The binder covers a surface made of a helical stretch of the target, a neighboring strand and nearby loops, where nonpolar side chains lie among many charged ones. The target is a HicB family antitoxin from a type II toxin-antitoxin system of a Dehalococcoidia bacterium, possibly just one domain of it. The binder is a nanobody.

Target sequence: MKAYKLQFVMYDPSESTEPDKYMAEIPALPGCRVWGDSPEETMDILQDVAAGIIETHVERGYELPDEVKDALIASEKSNELVVAV

Starting nanobody: DVQLVESGGGLVQAGGSLRVSCAASGRTGSIHAMGWFRQAPGKEREFVAAILLRSGRTYYADSVKGRFTISRDSAKNTVYLQMNSLKPEDTAVYYCAAEEDLYDFYYYSREEYDYWGQGTQVTVSS

Here is the predicted structure of the unmutated complex.
């Protein structure tokens, strides 16, 4: 099992590009930006979207950004929860 | 390309239940999210429900939360919308939508979805 430890940024609705929505992004993954109705929901979406983007890169043979490759957790026995803060 | 075909629409009494289905075909392996939208006469197409196919996480418009359930089959090629406790204001054409691209993802925006079905009419009589 592969896991990545990535930095994220969460924006309150006052700083979001969508009115009344939280916004979150992973700067190391250009275009990985999501919106939701609460911080908890927005983090759930971000995690799924980031995983999907990474999986698509791997499946299609696209090179991941260096920061993402460097974020790979090397352990093959990963029962760890990846938490981005 | 991806084709979406809705089925299961019809006429139902208020308080009743109906299940609509959306079958995806073609290059479905690239689909990351699917959803349902609806459009009543004279209104804009509005978000109803979405499911992220990787995780199975679901999201609902406030107007249907607790009454509607989106789900998927084990192959992730078909999604369903179970509509319970139907009201006349649920009358609309229901459209299935699918999204290939997760960049700048905004699950309840119709502009986010790349593929659309032709719609299935749901009519709720009083």
């Amino acid at each position: 099992m592969k896991a990545y430890k990535l930095q994220f940024v969460m924006y309150d609705p006052s700083e979001s590009t969508e009115p009344d929505k939280y916004m979150a992004e992973i700067p190391a993954l250009p275009g990985c930006r999501v919106w939701g109705d609460s911080p908890e929901e927005t983090m759930d979406i971000l995690q799924d979207v980031a995983a999907g983007i990474i999986e698509t890169h791997v499946e299609r043979g696209y090179e991941l950004p260096d920061e993402v490759k460097d974020a790979l957790i090397a352990s093959e026995k990963s029962n760890e929860l990846v938490v981005a803060v | 390309d991806v084709q979406l075909v809705e089925s299961g629409g019809g006429l139902v009494q208020a308080g009743g239940s109906l299940r609509v289905s959306c079958a995806a075909s073609g290059r479905t392996g690239s689909i990351h999210a699917m959803g349902w939208f609806r459009q009543a006469p004279g209104k804009e197409r509005e978000f109803v429900a979405a499911i992220l196919l990787r995780s199975g996480r679901t999201y609902y418009a406030d107007s249907v939360k607790g009454r509607f359930t989106i789900s998927r089959d084990s192959a992730k090629n078909t999604v369903y919308l179970q509509m319970n406790s139907l009201k006349p204001e649920d009358t609309a054409v229901y459209y299935c939508a699918a999204e290939e691209d997760l960049y700048d993802f905004y699950y309840y925006s119709r502009e986010e979805y790349d593929y659309w079905g032709q719609g299935t009419q749901v009519t709720v009589s009083s």

All structures and outcomes here are model predictions, untested by experiment. Numbering runs sequentially along each chain, not by an antibody scheme. Each mutant is made from the incumbent, the best design so far, and compared with it.

## Mutant 1: Y103D

Problem: In the binder's CDR3, Y103 rests on target G31 and I53. What does Y103D do?

Solution: The predicted effect is neutral, so the starting design stays. Aspartate keeps G31 and loses I53, suggesting that the ring's extra reach adds little.

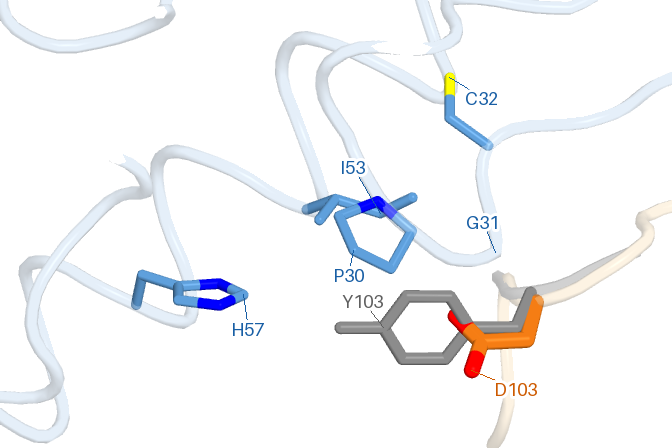
Y103D beside target G31 and I53, with the old side chain gray, the new one orange and target residues blue. Dashes in these pictures mark polar contacts in a single prediction; the description keeps to bonds found in a majority of the models.

## Mutant 2: D104N and Y108W

Problem: CDR3's D104 makes a backbone hydrogen bond with target G31, a salt bridge with R33 and contact with W35. Binder Y108 touches and hydrogen-bonds to target K21. How do D104N and Y108W fare together?

Solution: The calculation favors neither design, and the incumbent stays. N104 trades the salt bridge for a hydrogen bond, while W108 lies against target K21 and W35 without one. Similar contacts may simply replace those lost.

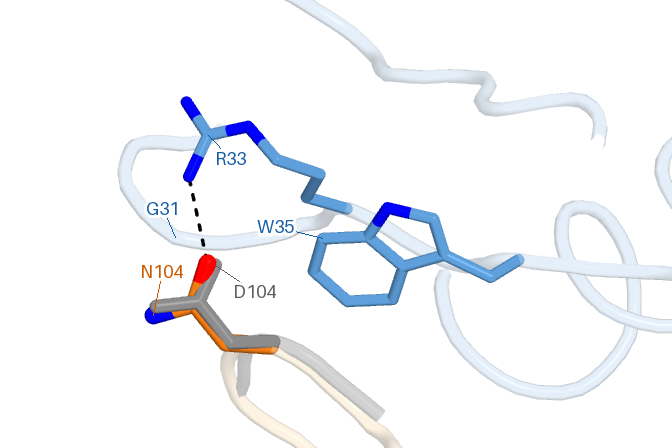
D104N with target G31, R33 and W35.

## Mutant 3: S55N and Y107I

Problem: CDR2's S55 hydrogen-bonds to target D48, while CDR3's Y107 bonds to target E41 and leans on E41 and I45. What follows from S55N with Y107I?

Solution: Little changes in the prediction, and neither edit is kept. N55 merely touches target D48, and I107 grazes I45. Binder Y108 now bonds to target E41, perhaps compensating.

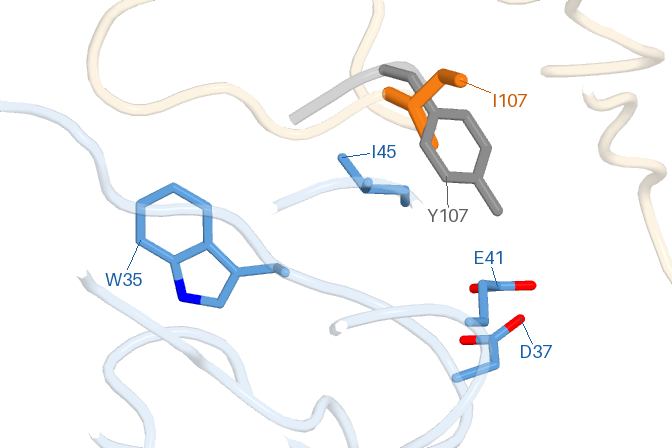
Y107I near target E41 and I45.

## Mutant 4: R57V

Problem: CDR2's R57 forms salt bridges with target D44 and D48. How does R57V compare?

Solution: It comes out level, leaving the incumbent in place. Valine makes no lasting target contact. The bridges seem dispensable, possibly because water competes for these charges.

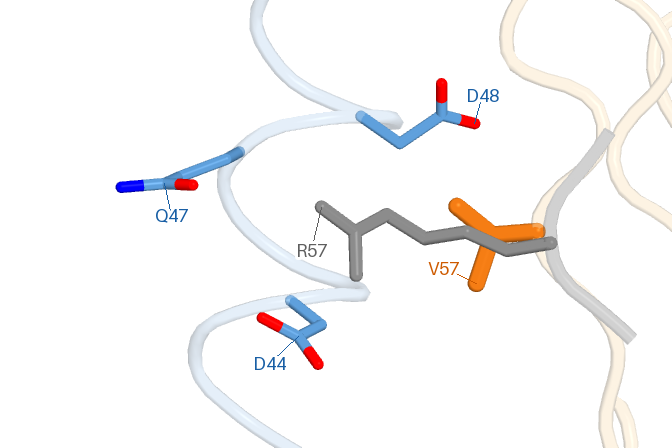
R57V beside target D44, Q47 and D48.

## Mutant 5: L102E

Problem: CDR3's L102 sits against V49, G52 and I53 on the target's helix. What is the effect of L102E?

Solution: The calculation strongly disfavors it, and it is dropped. The binder has no reliable placement, probably because a carboxylate gives up water on this nonpolar patch without finding a partner.

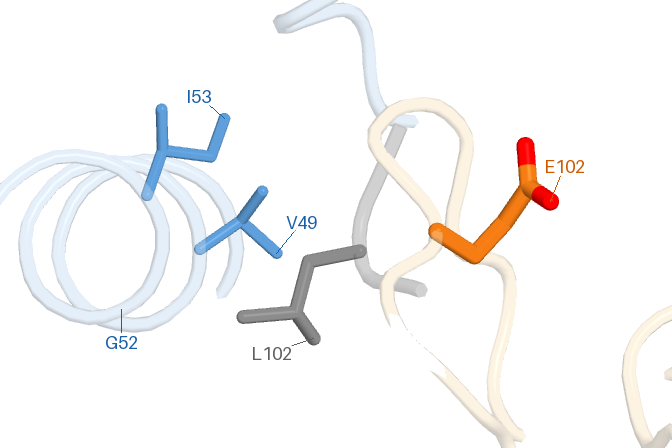
L102E with target V49, G52 and I53.

## Mutant 6: L52F

Problem: CDR2's L52 touches target D48. What happens with L52F?

Solution: The predicted effect is large and positive, making this the incumbent. Phenylalanine reaches target I45 and V49 as well as D48, likely covering nonpolar surface that leucine leaves open. Elsewhere, binder E100 and D101 gain salt bridges to target R60, while a few packing contacts lapse.

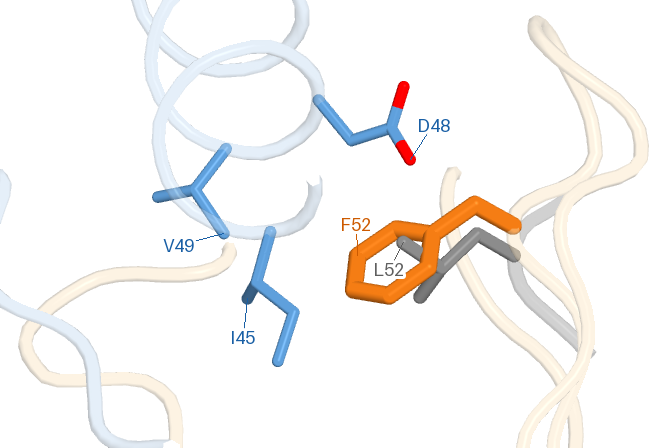
L52F against target I45, D48 and V49.

## Mutant 7: D104V

Problem: Binder D104 still meets target G31, R33 and W35. Where does D104V lead?

Solution: It is heavily disfavored and discarded, with no dependable model of the complex. Unlike aspartate or asparagine, valine offers target R33 no polar side chain, and its branching may disturb the backbone bond to G31.

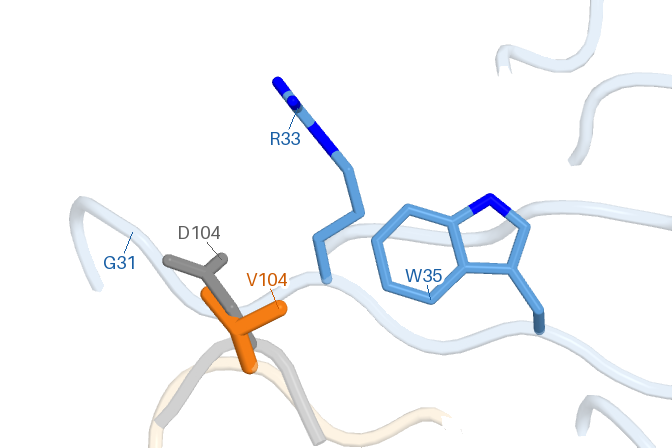
D104V near target G31, R33 and W35.

## Mutant 8: H32L and F105Y

Problem: CDR1's H32 touches target G52 and hydrogen-bonds to its backbone. CDR3's F105 pairs backbones with target R33 and contacts V49. What do H32L and F105Y do together?

Solution: The predicted effect is strongly negative, so the incumbent holds. L32 only brushes target T56, while Y105 retains phenylalanine's contacts. Losing histidine's bond could be responsible, as could placing a hydroxyl near nonpolar surface; the pair cannot tell us which.

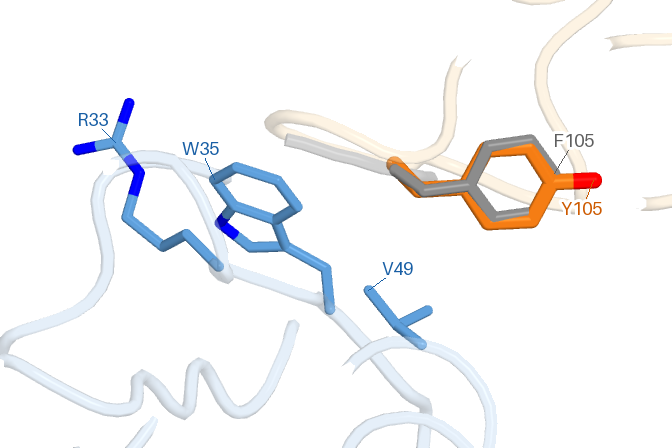
F105Y with target R33, W35 and V49.

## Mutant 9: F52K

Problem: Binder F52 spans target I45, D48 and V49. How does F52K fare?

Solution: The calculation disfavors it by a wide margin, and phenylalanine stays. The binder's position becomes uncertain. Although lysine might pair with target D48, the site apparently needs nonpolar cover more.

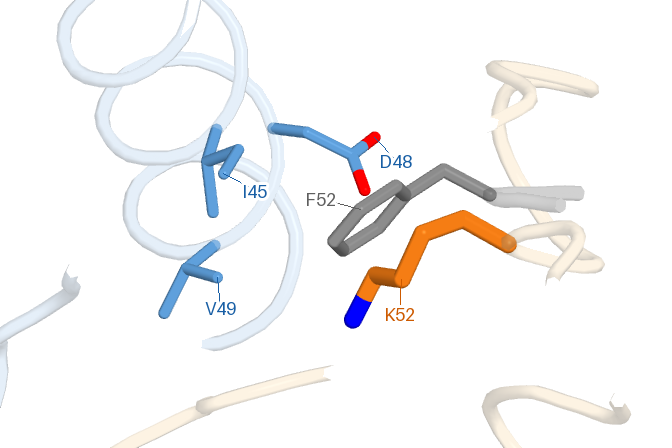
F52K beside target I45, D48 and V49.

## Mutant 10: Y59G and Y107A

Problem: CDR2's Y59 lies on target E41 and I45, and binder Y107 bonds to the first and touches the second. What comes of Y59G with Y107A?

Solution: A large negative effect is predicted, and both are rejected. No trustworthy arrangement emerges. Removing both rings probably uncovers target I45, though neither edit can be blamed alone.

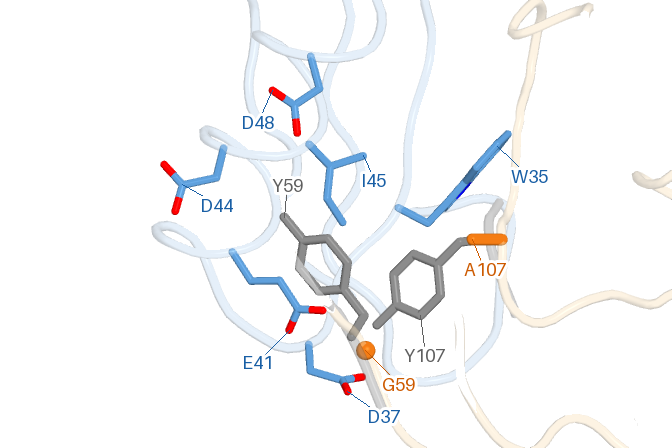
Y107A and Y59G around target E41, D44 and I45.

## Mutant 11: Y106S

Problem: CDR3's Y106 contacts target E18, K21 and W35. What does Y106S bring?

Solution: The calculation favors it, and it joins the incumbent. Serine touches only target W35, while binder Y108 regains contact with target K21. Removing the ring may let the loop settle, but the contacts give no firm explanation.

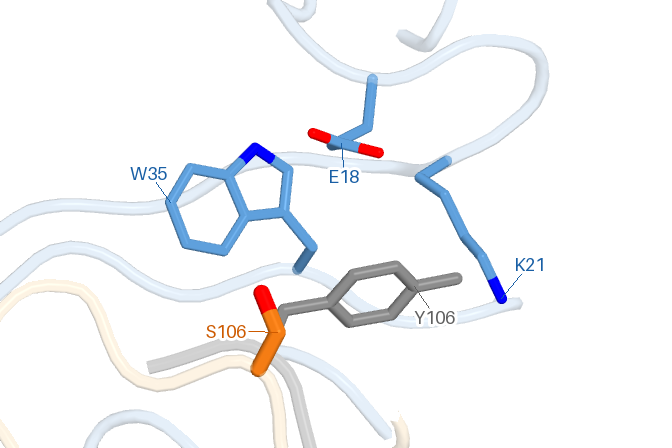
Y106S with target E18, K21 and W35.

## Mutant 12: E99V and Y103D

Problem: CDR3's E99 has no persistent target contact, and Y103 rests on target G31 and I53. What is the result of E99V with Y103D?

Solution: The predicted effect is positive, and both carry forward. V99 makes no lasting contact either, and D103 keeps only target G31. Binder H32 gains a hydrogen bond to target T56 and binder L102 regains target G52, though binder D101 loses its salt bridge. Y103D alone was neutral on an earlier background, which hints at a role for E99V without isolating it.

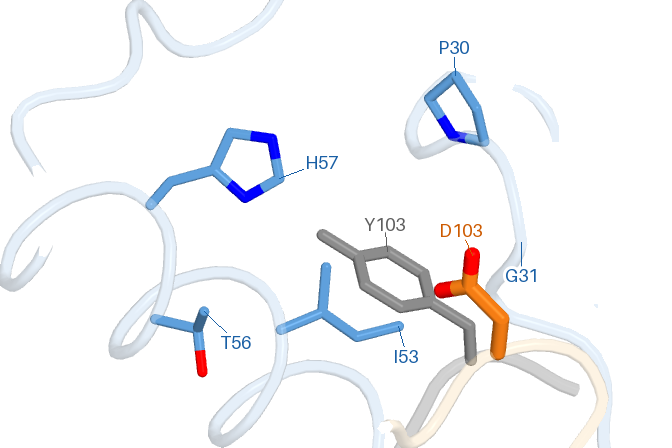
Y103D near target G31, I53 and T56.

## Mutant 13: D104N

Problem: Binder D104 retains its backbone bond to target G31, bridge to R33 and contact with W35. What does D104N do alone?

Solution: The calculation is indifferent, so aspartate stays. Asparagine hydrogen-bonds to target R33 and preserves the other contacts. A polar partner seems sufficient, charged or not.

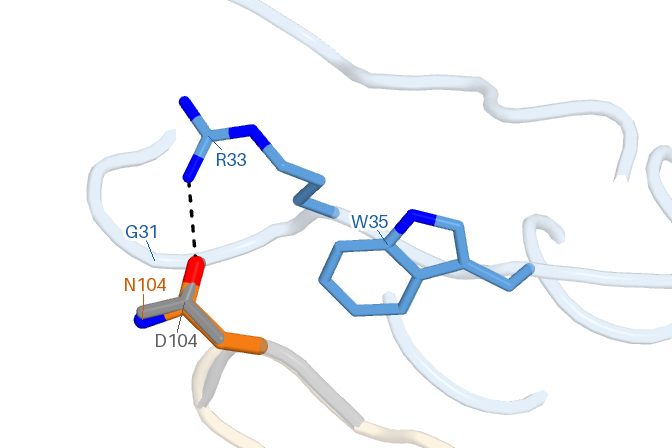
D104N beside target G31, R33 and W35.

## Mutant 14: S30G

Problem: CDR1's S30 has no regular partner on the target. Does S30G change the prediction?

Solution: Not appreciably, and serine remains. Glycine also lacks a partner, so there is presumably little to gain or lose.

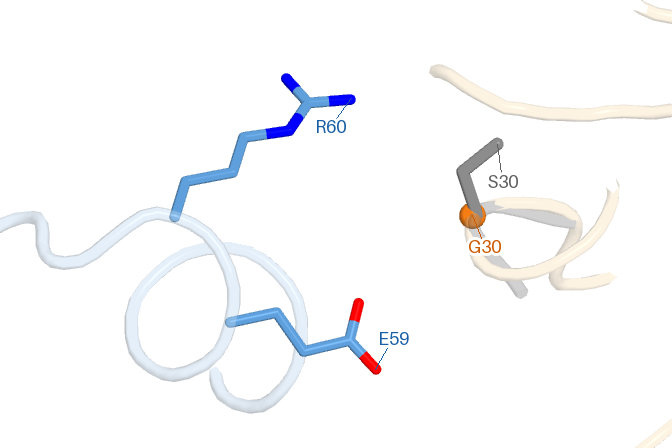
S30G with target E59 and R60.

## Mutant 15: G29S

Problem: CDR1's G29 just grazes target E59. How does G29S compare?

Solution: The predicted effect is negligible, and the edit is left out. Serine's contact is equally faint, suggesting a peripheral position.

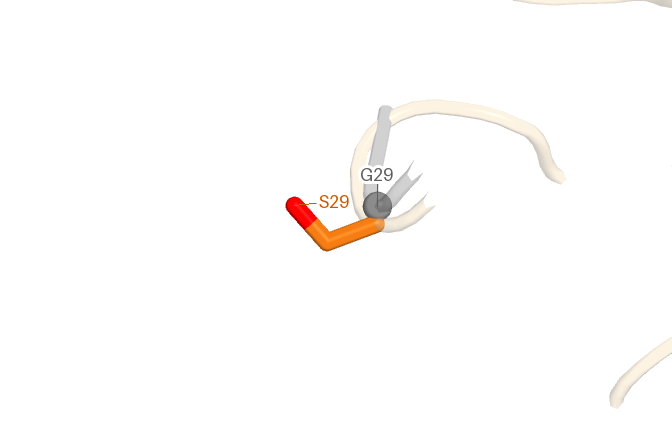
G29S, with no target residue close enough to draw.

## Mutant 16: R110L

Problem: CDR3's R110 makes no sustained target contact. What follows from R110L?

Solution: The two designs roughly tie, so arginine stays. Leucine also stays clear of the target, likely explaining the tie, although binder S106 slips off target W35.

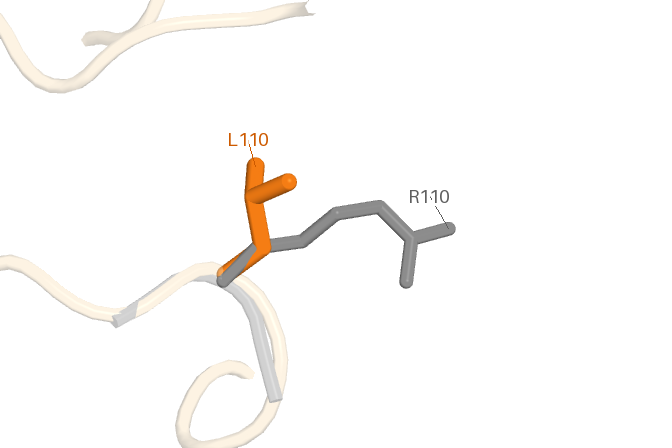
R110L, with no target residue within drawing range.

## Mutant 17: S106L

Problem: Binder S106 touches target W35. What happens with S106L?

Solution: It is neither favored nor disfavored, and serine is retained. Leucine reaches target E18 as well as W35. Since this larger residue matches serine, small size alone seems not to explain the earlier gain over tyrosine.

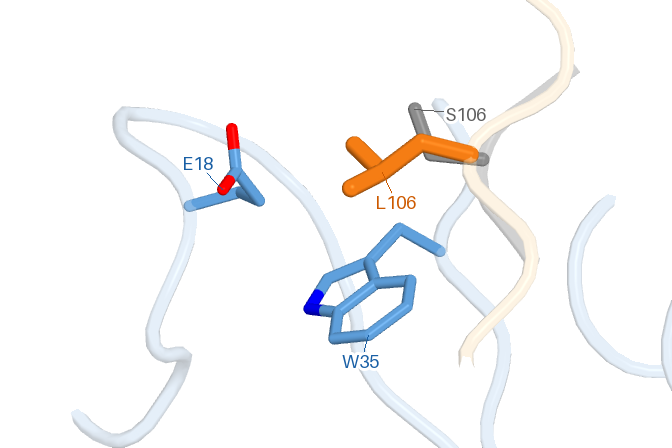
S106L against target E18 and W35.

## Mutant 18: G29S and D104N

Problem: Binder G29 skims target E59, while binder D104 engages target G31, R33 and W35. How do G29S and D104N behave together?

Solution: The predicted effect is neutral, and the incumbent stands. S29 still skims target E59, and N104 swaps the salt bridge for a hydrogen bond, as each does separately.

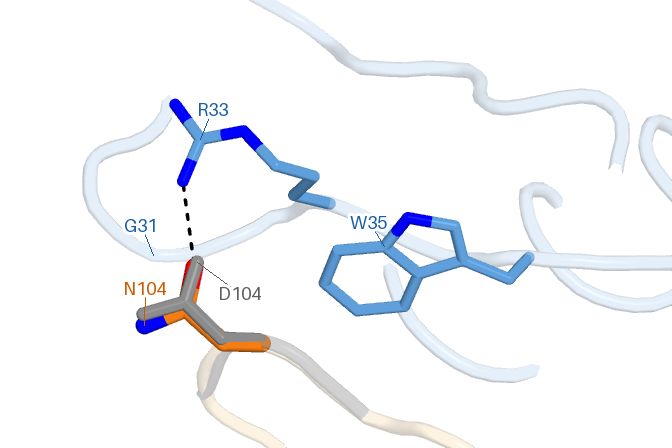
D104N among target G31, R33 and W35.

## What this target wants

The best design overall is mutant 12, carrying L52F, E99V, Y103D and Y106S. The calculation strongly favors it over the start and models its interface with confidence.

Final nanobody: DVQLVESGGGLVQAGGSLRVSCAASGRTGSIHAMGWFRQAPGKEREFVAAIFLRSGRTYYADSVKGRFTISRDSAKNTVYLQMNSLKPEDTAVYYCAAVEDLDDFSYYSREEYDYWGQGTQVTVSS

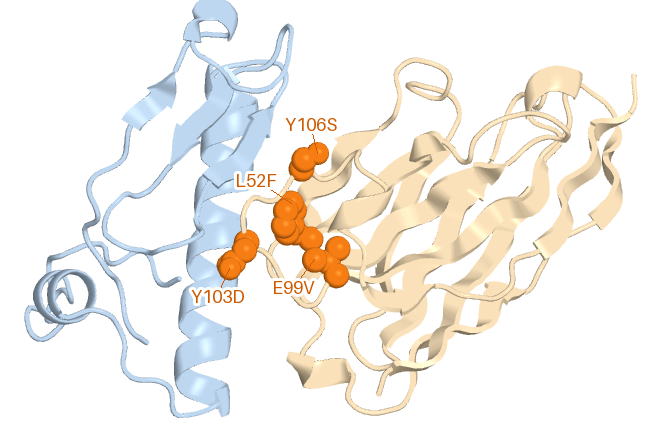
The whole final complex, with the target pale blue, the binder pale orange and side chains that differ from the start as orange spheres.

The predictions favor nonpolar cover for the target's helix: phenylalanine at binder position 52 over target I45 and V49, and leucine at 102 over target V49, G52 and I53. Along the target's strand, they favor aspartate or asparagine at binder 104, facing target R33, with the backbones of binder 104 and 105 bonded to target G31 and R33. Binder H32 and F105 are best retained, as are Y59 and Y107, although this evidence comes only from paired edits and isoleucine at 107 is tolerated alongside S55N.

At binder 106, serine is preferred to tyrosine, and leucine does about as well as serine. Valine at 99 and aspartate at 103 are favored as a pair. Binder positions 29, 30, 57 and 110 accept the substitutions tried, even at the cost of salt bridges at 57. The predictions argue most against lysine at 52, glutamate at 102, valine at 104, combining H32L with F105Y, and stripping both tyrosines from target I45.